The target was an Hpt (histidine phosphotransfer) domain-containing protein from Myxococcia, of which the sequence used may cover a single domain. Its binding site was a largely helical surface, mixing acidic side chains with glutamines and nonpolar residues, and the binder was a 116-residue nanobody (VHH). All structures and outcomes here were computed predictions, and none was measured experimentally.

Target sequence: MSERKPPIRSTQEDVPDLVQAIDRFVIGLAERIDAIQDAELQASLAELGRLAGALAGDADRLGYPGLALVARNAVSASTDGKRDAVQDAVVELTEIAQRVRQGHRGAA

Starting nanobody: QVQLVESGGGLVQPRGSLRLSCAASGFTSSGYAMSWYRQAPGKEREMVSTIGGFLGTTNYSDSVKGRFTISRDNAKNTVYLHMNSLKPEDTAVYYCNARASRLRPWGQGTQVTVSS

The two are predicted to dock like this:
Amino acid sequence: MSERKPPIRSTQEDVPDLVQAIDRFVIGLAERIDAIQDAELQASLAELGRLAGALAGDADRLGYPGLALVARNAVSASTDGKRDAVQDAVVELTEIAQRVRQGHRGAA
Amino acid sequence: QVQLVESGGGLVQPRGSLRLSCAASGFTSSGYAMSWYRQAPGKEREMVSTIGGFLGTTNYSDSVKGRFTISRDNAKNTVYLHMNSLKPEDTAVYYCNARASRLRPWGQGTQVTVSS
Repeated sequence: MSERKPPIRSTQEDVPDLVQAIDRFVIGLAERIDAIQDAELQASLAELGRLAGALAGDADRLGYPGLALVARNAVSASTDGKRDAVQDAVVELTEIAQRVRQGHRGAA
Repeated sequence: QVQLVESGGGLVQPRGSLRLSCAASGFTSSGYAMSWYRQAPGKEREMVSTIGGFLGTTNYSDSVKGRFTISRDNAKNTVYLHMNSLKPEDTAVYYCNARASRLRPWGQGTQVTVSS
């Protein structure tokens, strides 16, 4: 039986100007992770890198540094053509994304 | 332990239908892409269909588009492959796979035989 990790909340959640952007980011996160998983399945490493890079930038701006770090690891792995590292990063992205969605205000 | 168990295979006539099931245990499959693959005798394993982890976006190989439908029931931790208009060329062992671990767990497979 696997151990559950705690939800992740944005470090910027109390910044009024970012509240709507954070909400849109979290709501859209499912689509972005699905696209990254699909790119990995298709062995489209360039597309995976592009998607992960955009995700990393948004995650940094919106207060998700752990997600940003894993997304940057996915970019590096895809650039280097290291298939095992890409797979590991996509699994970790999926797990962190689940925790981010669980931590968001509207997640019930 | 992480486990995938395929079922629902069998012998069918051409143009027949089957529904395959892939039951996951030892992990929650929601959030992870799930795939069906098949391997005919003497051939390499090929991807048949995928379903996305969060939105459930589906993709199909050209050989099965319009005939097969992948779906998932997260409450039952199960993925399905609905196969219609079956052809002898669809004869293979069908496997499901998940991205729930680094090793991408595989099941034992289920045999589908379409009589010629």

Numbering ran sequentially along each chain and did not follow an antibody scheme. The starting nanobody, which served as the first lead, engaged the site through all three complementarity-determining regions (CDRs).

## Round 1: G31E

Gly31, in CDR1 of the binder, formed a backbone hydrogen bond with target Gln37. When G31E was introduced, predicted binding weakened, and the replacement was dropped. The variant could not be placed reliably on the target. Glutamate may have crowded a close backbone approach or been repelled by the acidic surface.

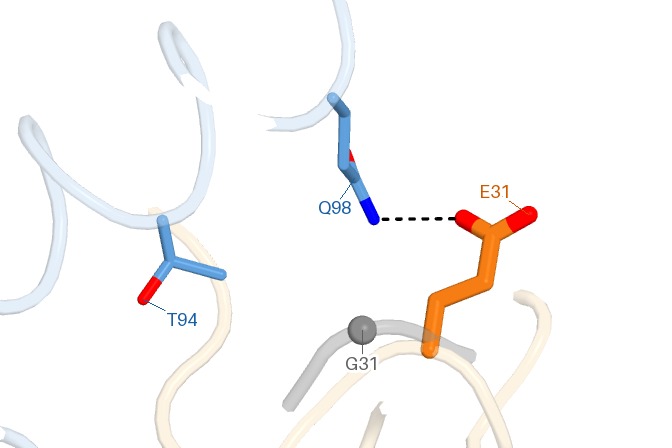
G31E is shown with target Thr94 and Gln98, with the old side chain in gray, the new one in orange and target residues in blue. The close-ups each come from a single predicted structure, whose polar contacts are dashed; the text follows the consensus of the predictions, so the two can differ.

## Round 2: G53S

The backbone of binder Gly53, in CDR2, was hydrogen-bonded to target Asp34. Once G53S was in the sequence, computed affinity was lower, and the current lead stood. No dependable binding geometry emerged. Even a small side chain may have been too much here, or the loop may have needed a conformation that glycine adopts more easily.

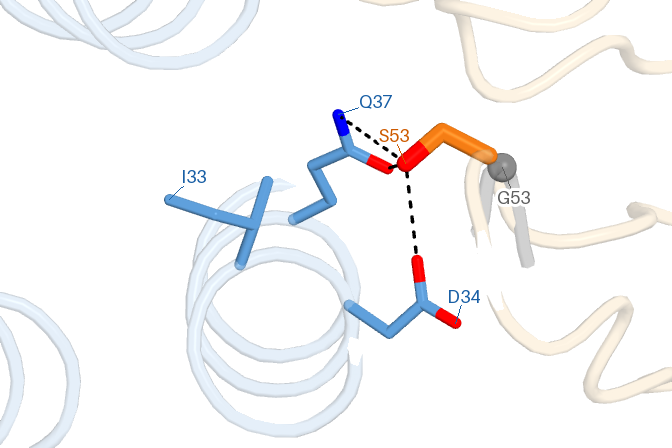
G53S is shown with target Ile33, Asp34 and Gln37.

## Round 3: L55T

Binder Leu55, also in CDR2, rested against target Ala30 and Glu31, with its backbone bonded to target Asp34. With L55T, the predicted verdict was impaired binding, so leucine was kept. The variant's position on the target was uncertain. The shorter, more polar threonine probably could not cover the surface that leucine had reached.

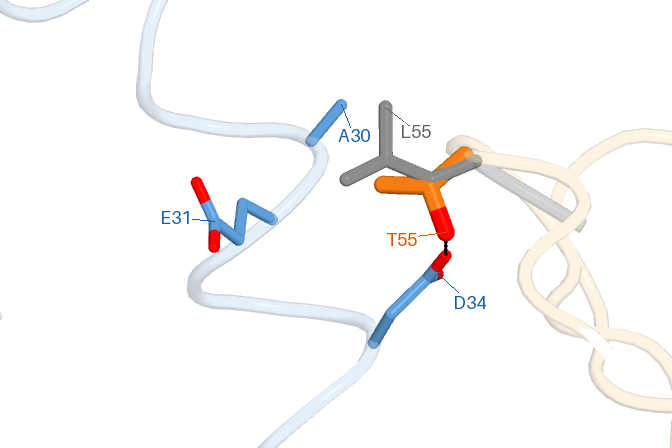
L55T is shown with target Ala30, Glu31 and Asp34.

## Round 4: S30G + L55D

This round paired a second replacement of binder Leu55 with one at CDR1 Ser30, whose backbone was hydrogen-bonded to target Gln98. Introducing S30G + L55D brought a decline in predicted binding, and neither was kept. No well-defined complex was obtained. Aspartate would have traded nonpolar packing for a negative charge near target Glu31 and Asp34, although added flexibility from Gly30 could also have contributed.

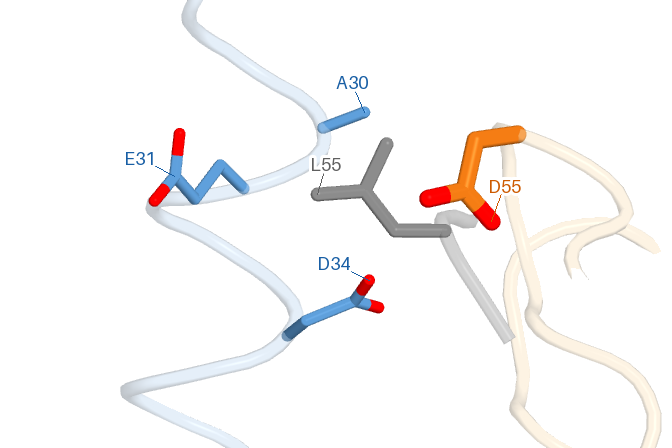
L55D is shown with target Ala30, Glu31 and Asp34.

## Round 5: G53H

G53H returned to the CDR2 glycine whose backbone bonded to target Asp34. Introducing it lowered the nanobody's predicted affinity, and it was discarded. As with serine, the binding mode was unresolved. That a small and a large side chain both fared poorly suggested a need for glycine itself.

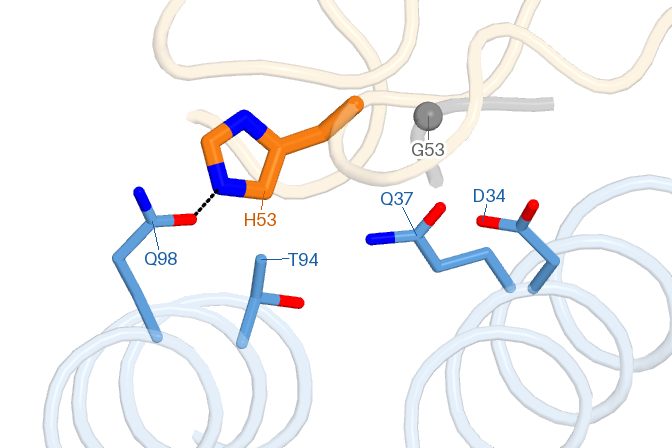
G53H is shown with target Asp34, Gln37, Thr94 and Gln98.

## Round 6: T28S + T57K

Neither binder Thr28 in CDR1 nor Thr57 in CDR2 touched the target consistently. The nanobody with T28S + T57K was predicted to bind far more tightly than the current lead, and took its place. Neither new residue made a persistent contact at this stage, so contacts did not explain the gain. Lysine may have complemented the acidic site at a distance, but the two replacements were never tested separately.

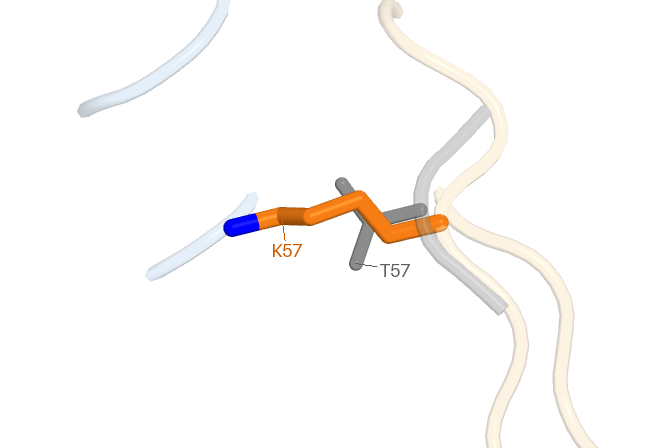
T57K is shown, with no target residue near enough to be drawn.

## Round 7: G56E + N59D

In CDR2, binder Gly56 grazed target Asp34, while Asn59 was hydrogen-bonded to target Asp38. When G56E + N59D was introduced, modelled binding weakened, and the pair was set aside.

Glu56 still only grazed target Asp34, and Asp59 had no lasting contact. Also lost were the packing of binder Ala33 on target Gln37, the bond from binder Gly53 to target Asp34, and a salt bridge between binder Arg99 and target Glu40. Repulsion between the added carboxylates and the target's aspartates was a plausible cause, though the share of each replacement was unknown.

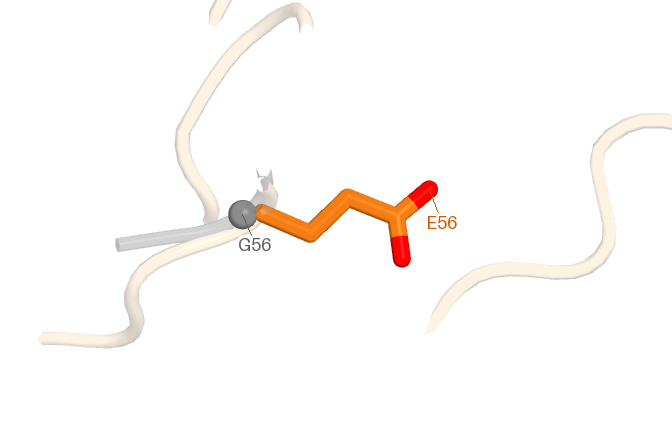
G56E is shown, with no target residue within drawing range.

## Round 8: L103G

Binder Leu103, in CDR3, had no stable contact with the target. Once L103G was in place, predicted affinity was higher, and this variant became the current lead. Gly103 made no regular contact either, so any explanation was indirect. Glycine may have let the loop position its neighboring arginines more favorably.

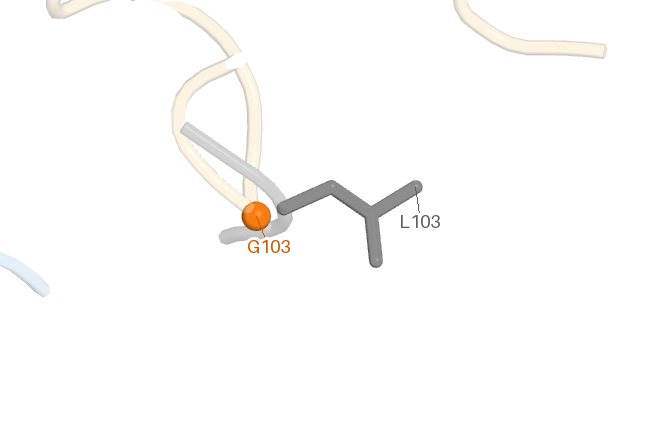
L103G is shown, with no target residue close enough to appear.

## Round 9: G53S + R102Q

In the current lead, binder Gly53 lightly touched target Asp34 and Gln37, and CDR3 Arg102 formed a salt bridge with target Glu95. For G53S + R102Q, the computed verdict was a large impairment of binding, and both were dropped. The variant had no reliable placement. Glutamine removed the charge needed for the salt bridge, but G53S had already been unfavorable alone, so the loss could not be assigned to R102Q.

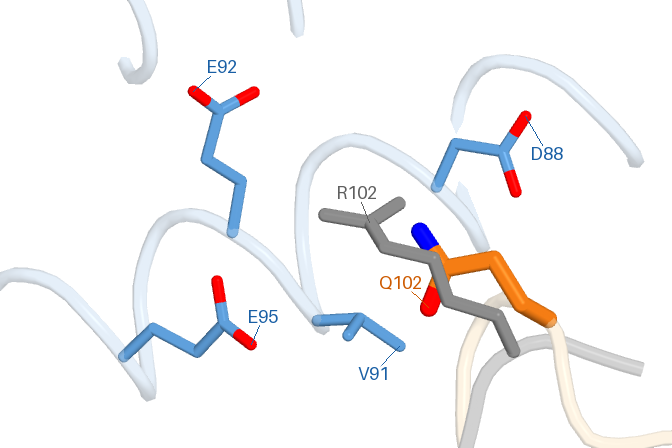
R102Q is shown with target Asp88, Val91, Glu92 and Glu95, the variant having been laid onto the earlier design's pose.

## Round 10: A100P

Binder Ala100, in CDR3, made only marginal contact with target Val91. Introducing A100P gave essentially no shift in predicted binding, and the current lead was retained.

Pro100 nestled against target Glu40, Gln87, Val90 and Val91. Binder Ser28 gained a backbone bond to target Gln98, and binder Leu55 gained packing on target Asp34. However, binder Ala33 lost its packing on target Gln37, as did binder Phe54 on target Asp34 and Thr94. The gains and losses appeared to cancel.

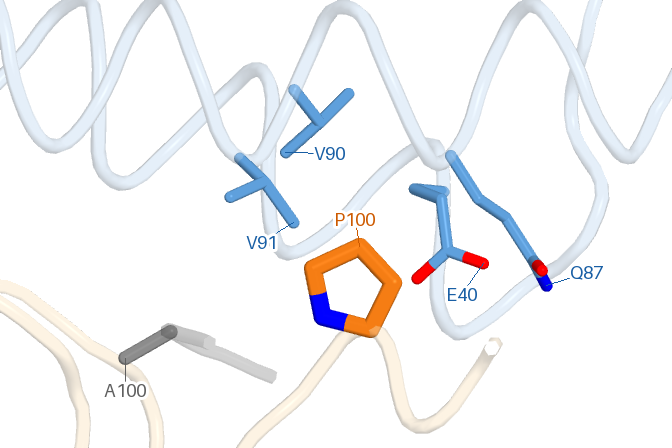
A100P is shown with target Glu40, Gln87, Val90 and Val91, the old binder having been laid onto the new pose.

## Round 11: G56Y

G56Y placed an aromatic ring at the CDR2 glycine that brushed target Asp34. Introducing it sharply lowered predicted affinity, and it was not adopted. Tyr56 touched that aspartate just as lightly, and binder Ala100 gained packing on target Gln37, so the contacts did not account for the decline. Together with round 7, the result suggested that glycine supported the shape of the loop.

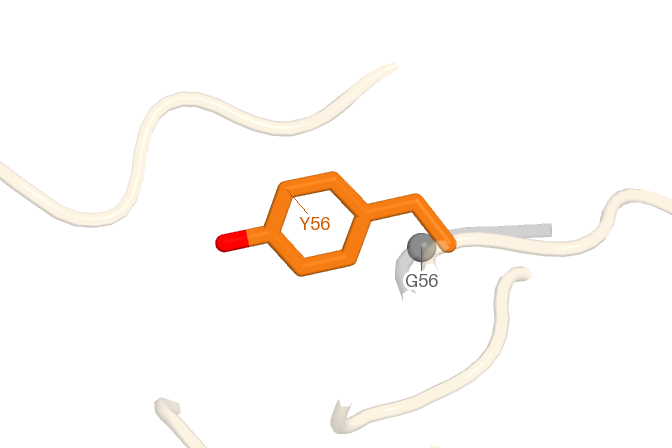
G56Y is shown, with no target residue near enough for inclusion.

## Round 12: F54L

Binder Phe54, in CDR2, lay against target Ala30, Ile33, Asp34, Thr94, Ala97, Gln98 and Arg101, and its backbone bonded to target Asp34. The nanobody with F54L was expected to bind less tightly than the current lead, which was kept.

Leu54 preserved the backbone bond but packed only on target Ala30, Ile33 and Gln98. Binder Ser30 lost its bond to target Gln98, and binder Ala33 its packing on target Gln37. Leucine was probably too small to fill the space occupied by the ring.

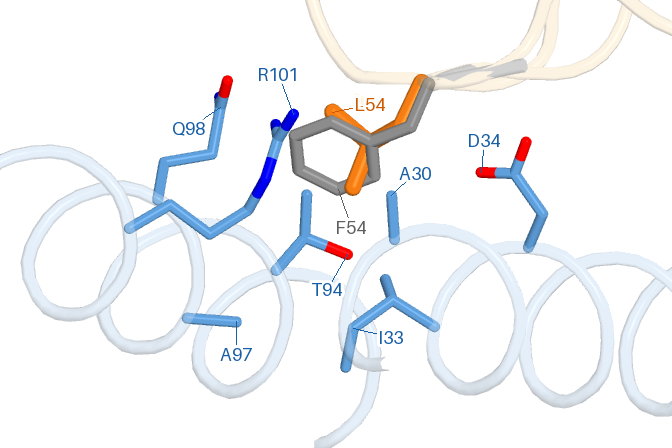
F54L is shown with target Ala30, Ile33, Asp34, Thr94, Ala97, Gln98 and Arg101.

## Round 13: F54W

F54W enlarged the binder ring that spanned the patch from target Ala30 to Arg101. When it was introduced, predicted binding weakened greatly, and phenylalanine stayed.

Trp54 kept the backbone bond and packed on target Ala30, Gln98 and Arg101, but no longer on Ile33, Asp34, Thr94 or Ala97. Binder Leu55 gained packing on target Asp34, and binder Asn59 regained a bond to target Asp38, without offsetting the loss. The indole was probably too bulky to seat fully.

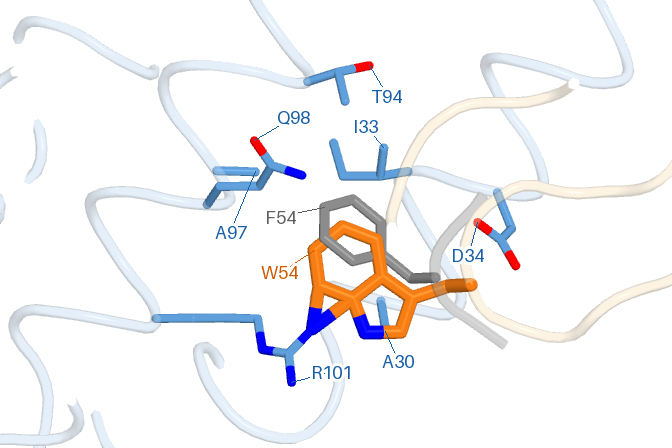
F54W is shown with target Ala30, Ile33, Asp34, Thr94, Ala97, Gln98 and Arg101.

## Round 14: F54I

F54I put a beta-branched side chain on the same patch covered by binder Phe54. Once it was in the sequence, computed affinity was much lower, and the current lead was unchanged. Ile54 showed the same reduced contacts as leucine, with the same losses at binder Ser30 and Ala33. Contacts did not explain its larger penalty, which may have reflected branching close to the backbone.

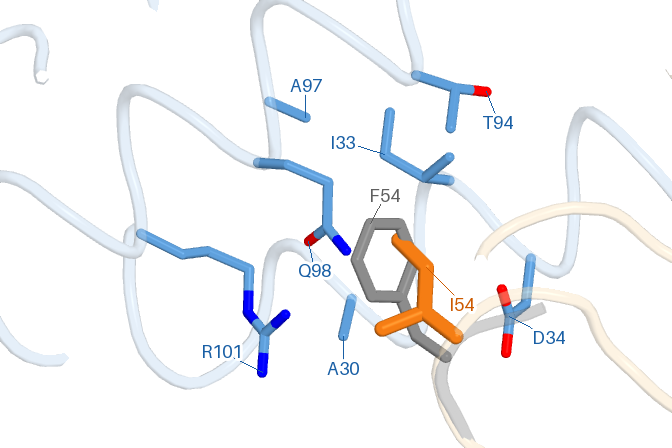
F54I is shown with target Ala30, Ile33, Asp34, Thr94, Ala97, Gln98 and Arg101.

## Round 15: G52T

Binder Gly52, in CDR2, made only a glancing contact with target Asp34. With G52T, the predicted verdict was improved binding, and the variant became the current lead.

Thr52 formed a hydrogen bond with target Asp34 and packed against both it and target Asp38. Binder Tyr32 gained packing on target Glu95, and binder Ala33 on target Leu41. The backbone bond from Ala33 to target Gln37 gave way to one from binder Gly53, and binder Phe54 lost its packing on target Asp34. Threonine probably filled unused space while offering a neutral hydrogen-bond donor to the carboxylate.

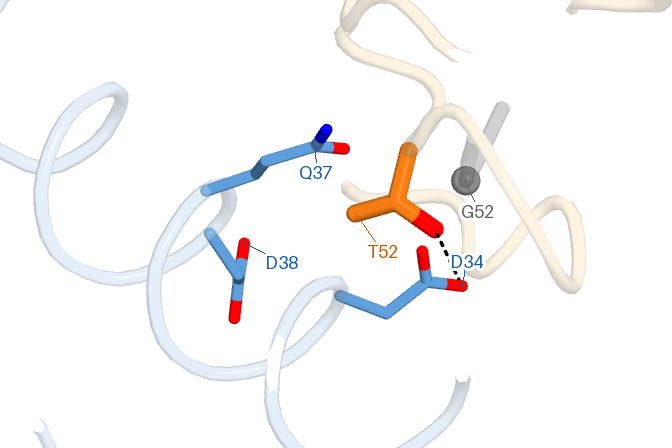
G52T is shown with target Asp34, Gln37 and Asp38.

## Round 16: S28L + S101D

Binder Ser28 in CDR1 had no consistent contact, and Ser101 in CDR3 skimmed target Val91 and Glu95. Introducing S28L + S101D left predicted binding about the same, and the pair was not carried forward.

Leu28 found no steady partner, and Asp101 skimmed only target Val91. Binder Tyr32 lost its hydrogen bond and packing with target Glu95, and binder Leu55 its packing on target Ala30. Both replaced positions seemed peripheral, although opposing effects could not be excluded.

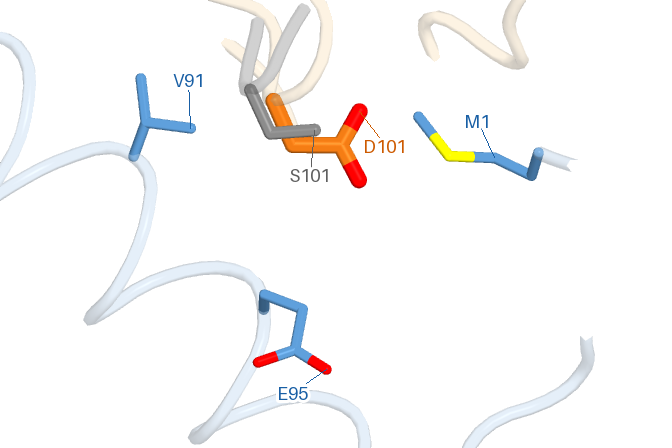
S101D is shown with target Met1, Val91 and Glu95.

## Final design and site preferences

The best design carried T28S + G52T + T57K + L103G. It was predicted to bind far better than the starting nanobody, with a confidently modelled interface.

Final nanobody: QVQLVESGGGLVQPRGSLRLSCAASGFSSSGYAMSWYRQAPGKEREMVSTITGFLGKTNYSDSVKGRFTISRDNAKNTVYLHMNSLKPEDTAVYYCNARASRGRPWGQGTQVTVSS

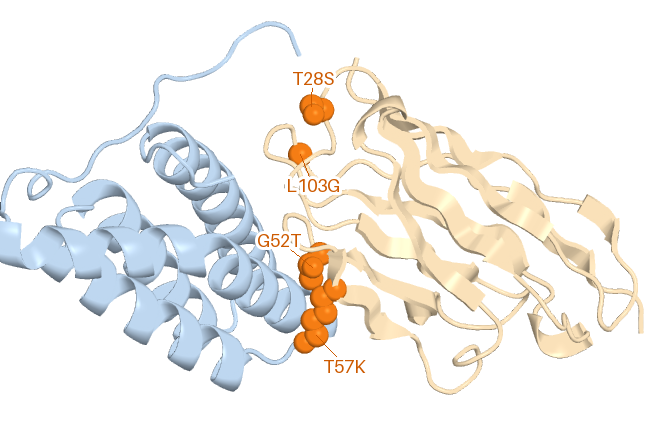
The whole final complex is shown with the target in pale blue, the binder in pale orange and side chains that differ from the start as orange spheres.

The predictions favored an interface centered on CDR2. Binder position 54 was best served by phenylalanine, which lay against target Ala30, Ile33, Thr94, Gln98 and Arg101. Leucine at binder position 55 covered target Ala30 and Glu31, and both residues bonded to target Asp34 through their backbones. In CDR1, binder Tyr32 packed on target Val91, Thr94 and Glu95, while the backbones of binder Ser30 and Gly31 bonded to target Gln98 and Gln37, respectively.

The target's acidic residues were matched by neutral donors and positive charges. Binder Thr52 bonded to target Asp34, and binder Asn59 to target Asp38. In the final model, binder Lys57, Arg99 and Arg104 formed salt bridges with target Asp38, Glu40 and Asp88, respectively, although their individual contributions were not isolated.

The predictions also favored glycine at binder positions 31, 53 and 56, and glycine over leucine at 103. They argued against aliphatic or bulkier residues at 54, shorter polar residues at 55, and added negative charge at 31 or along CDR2.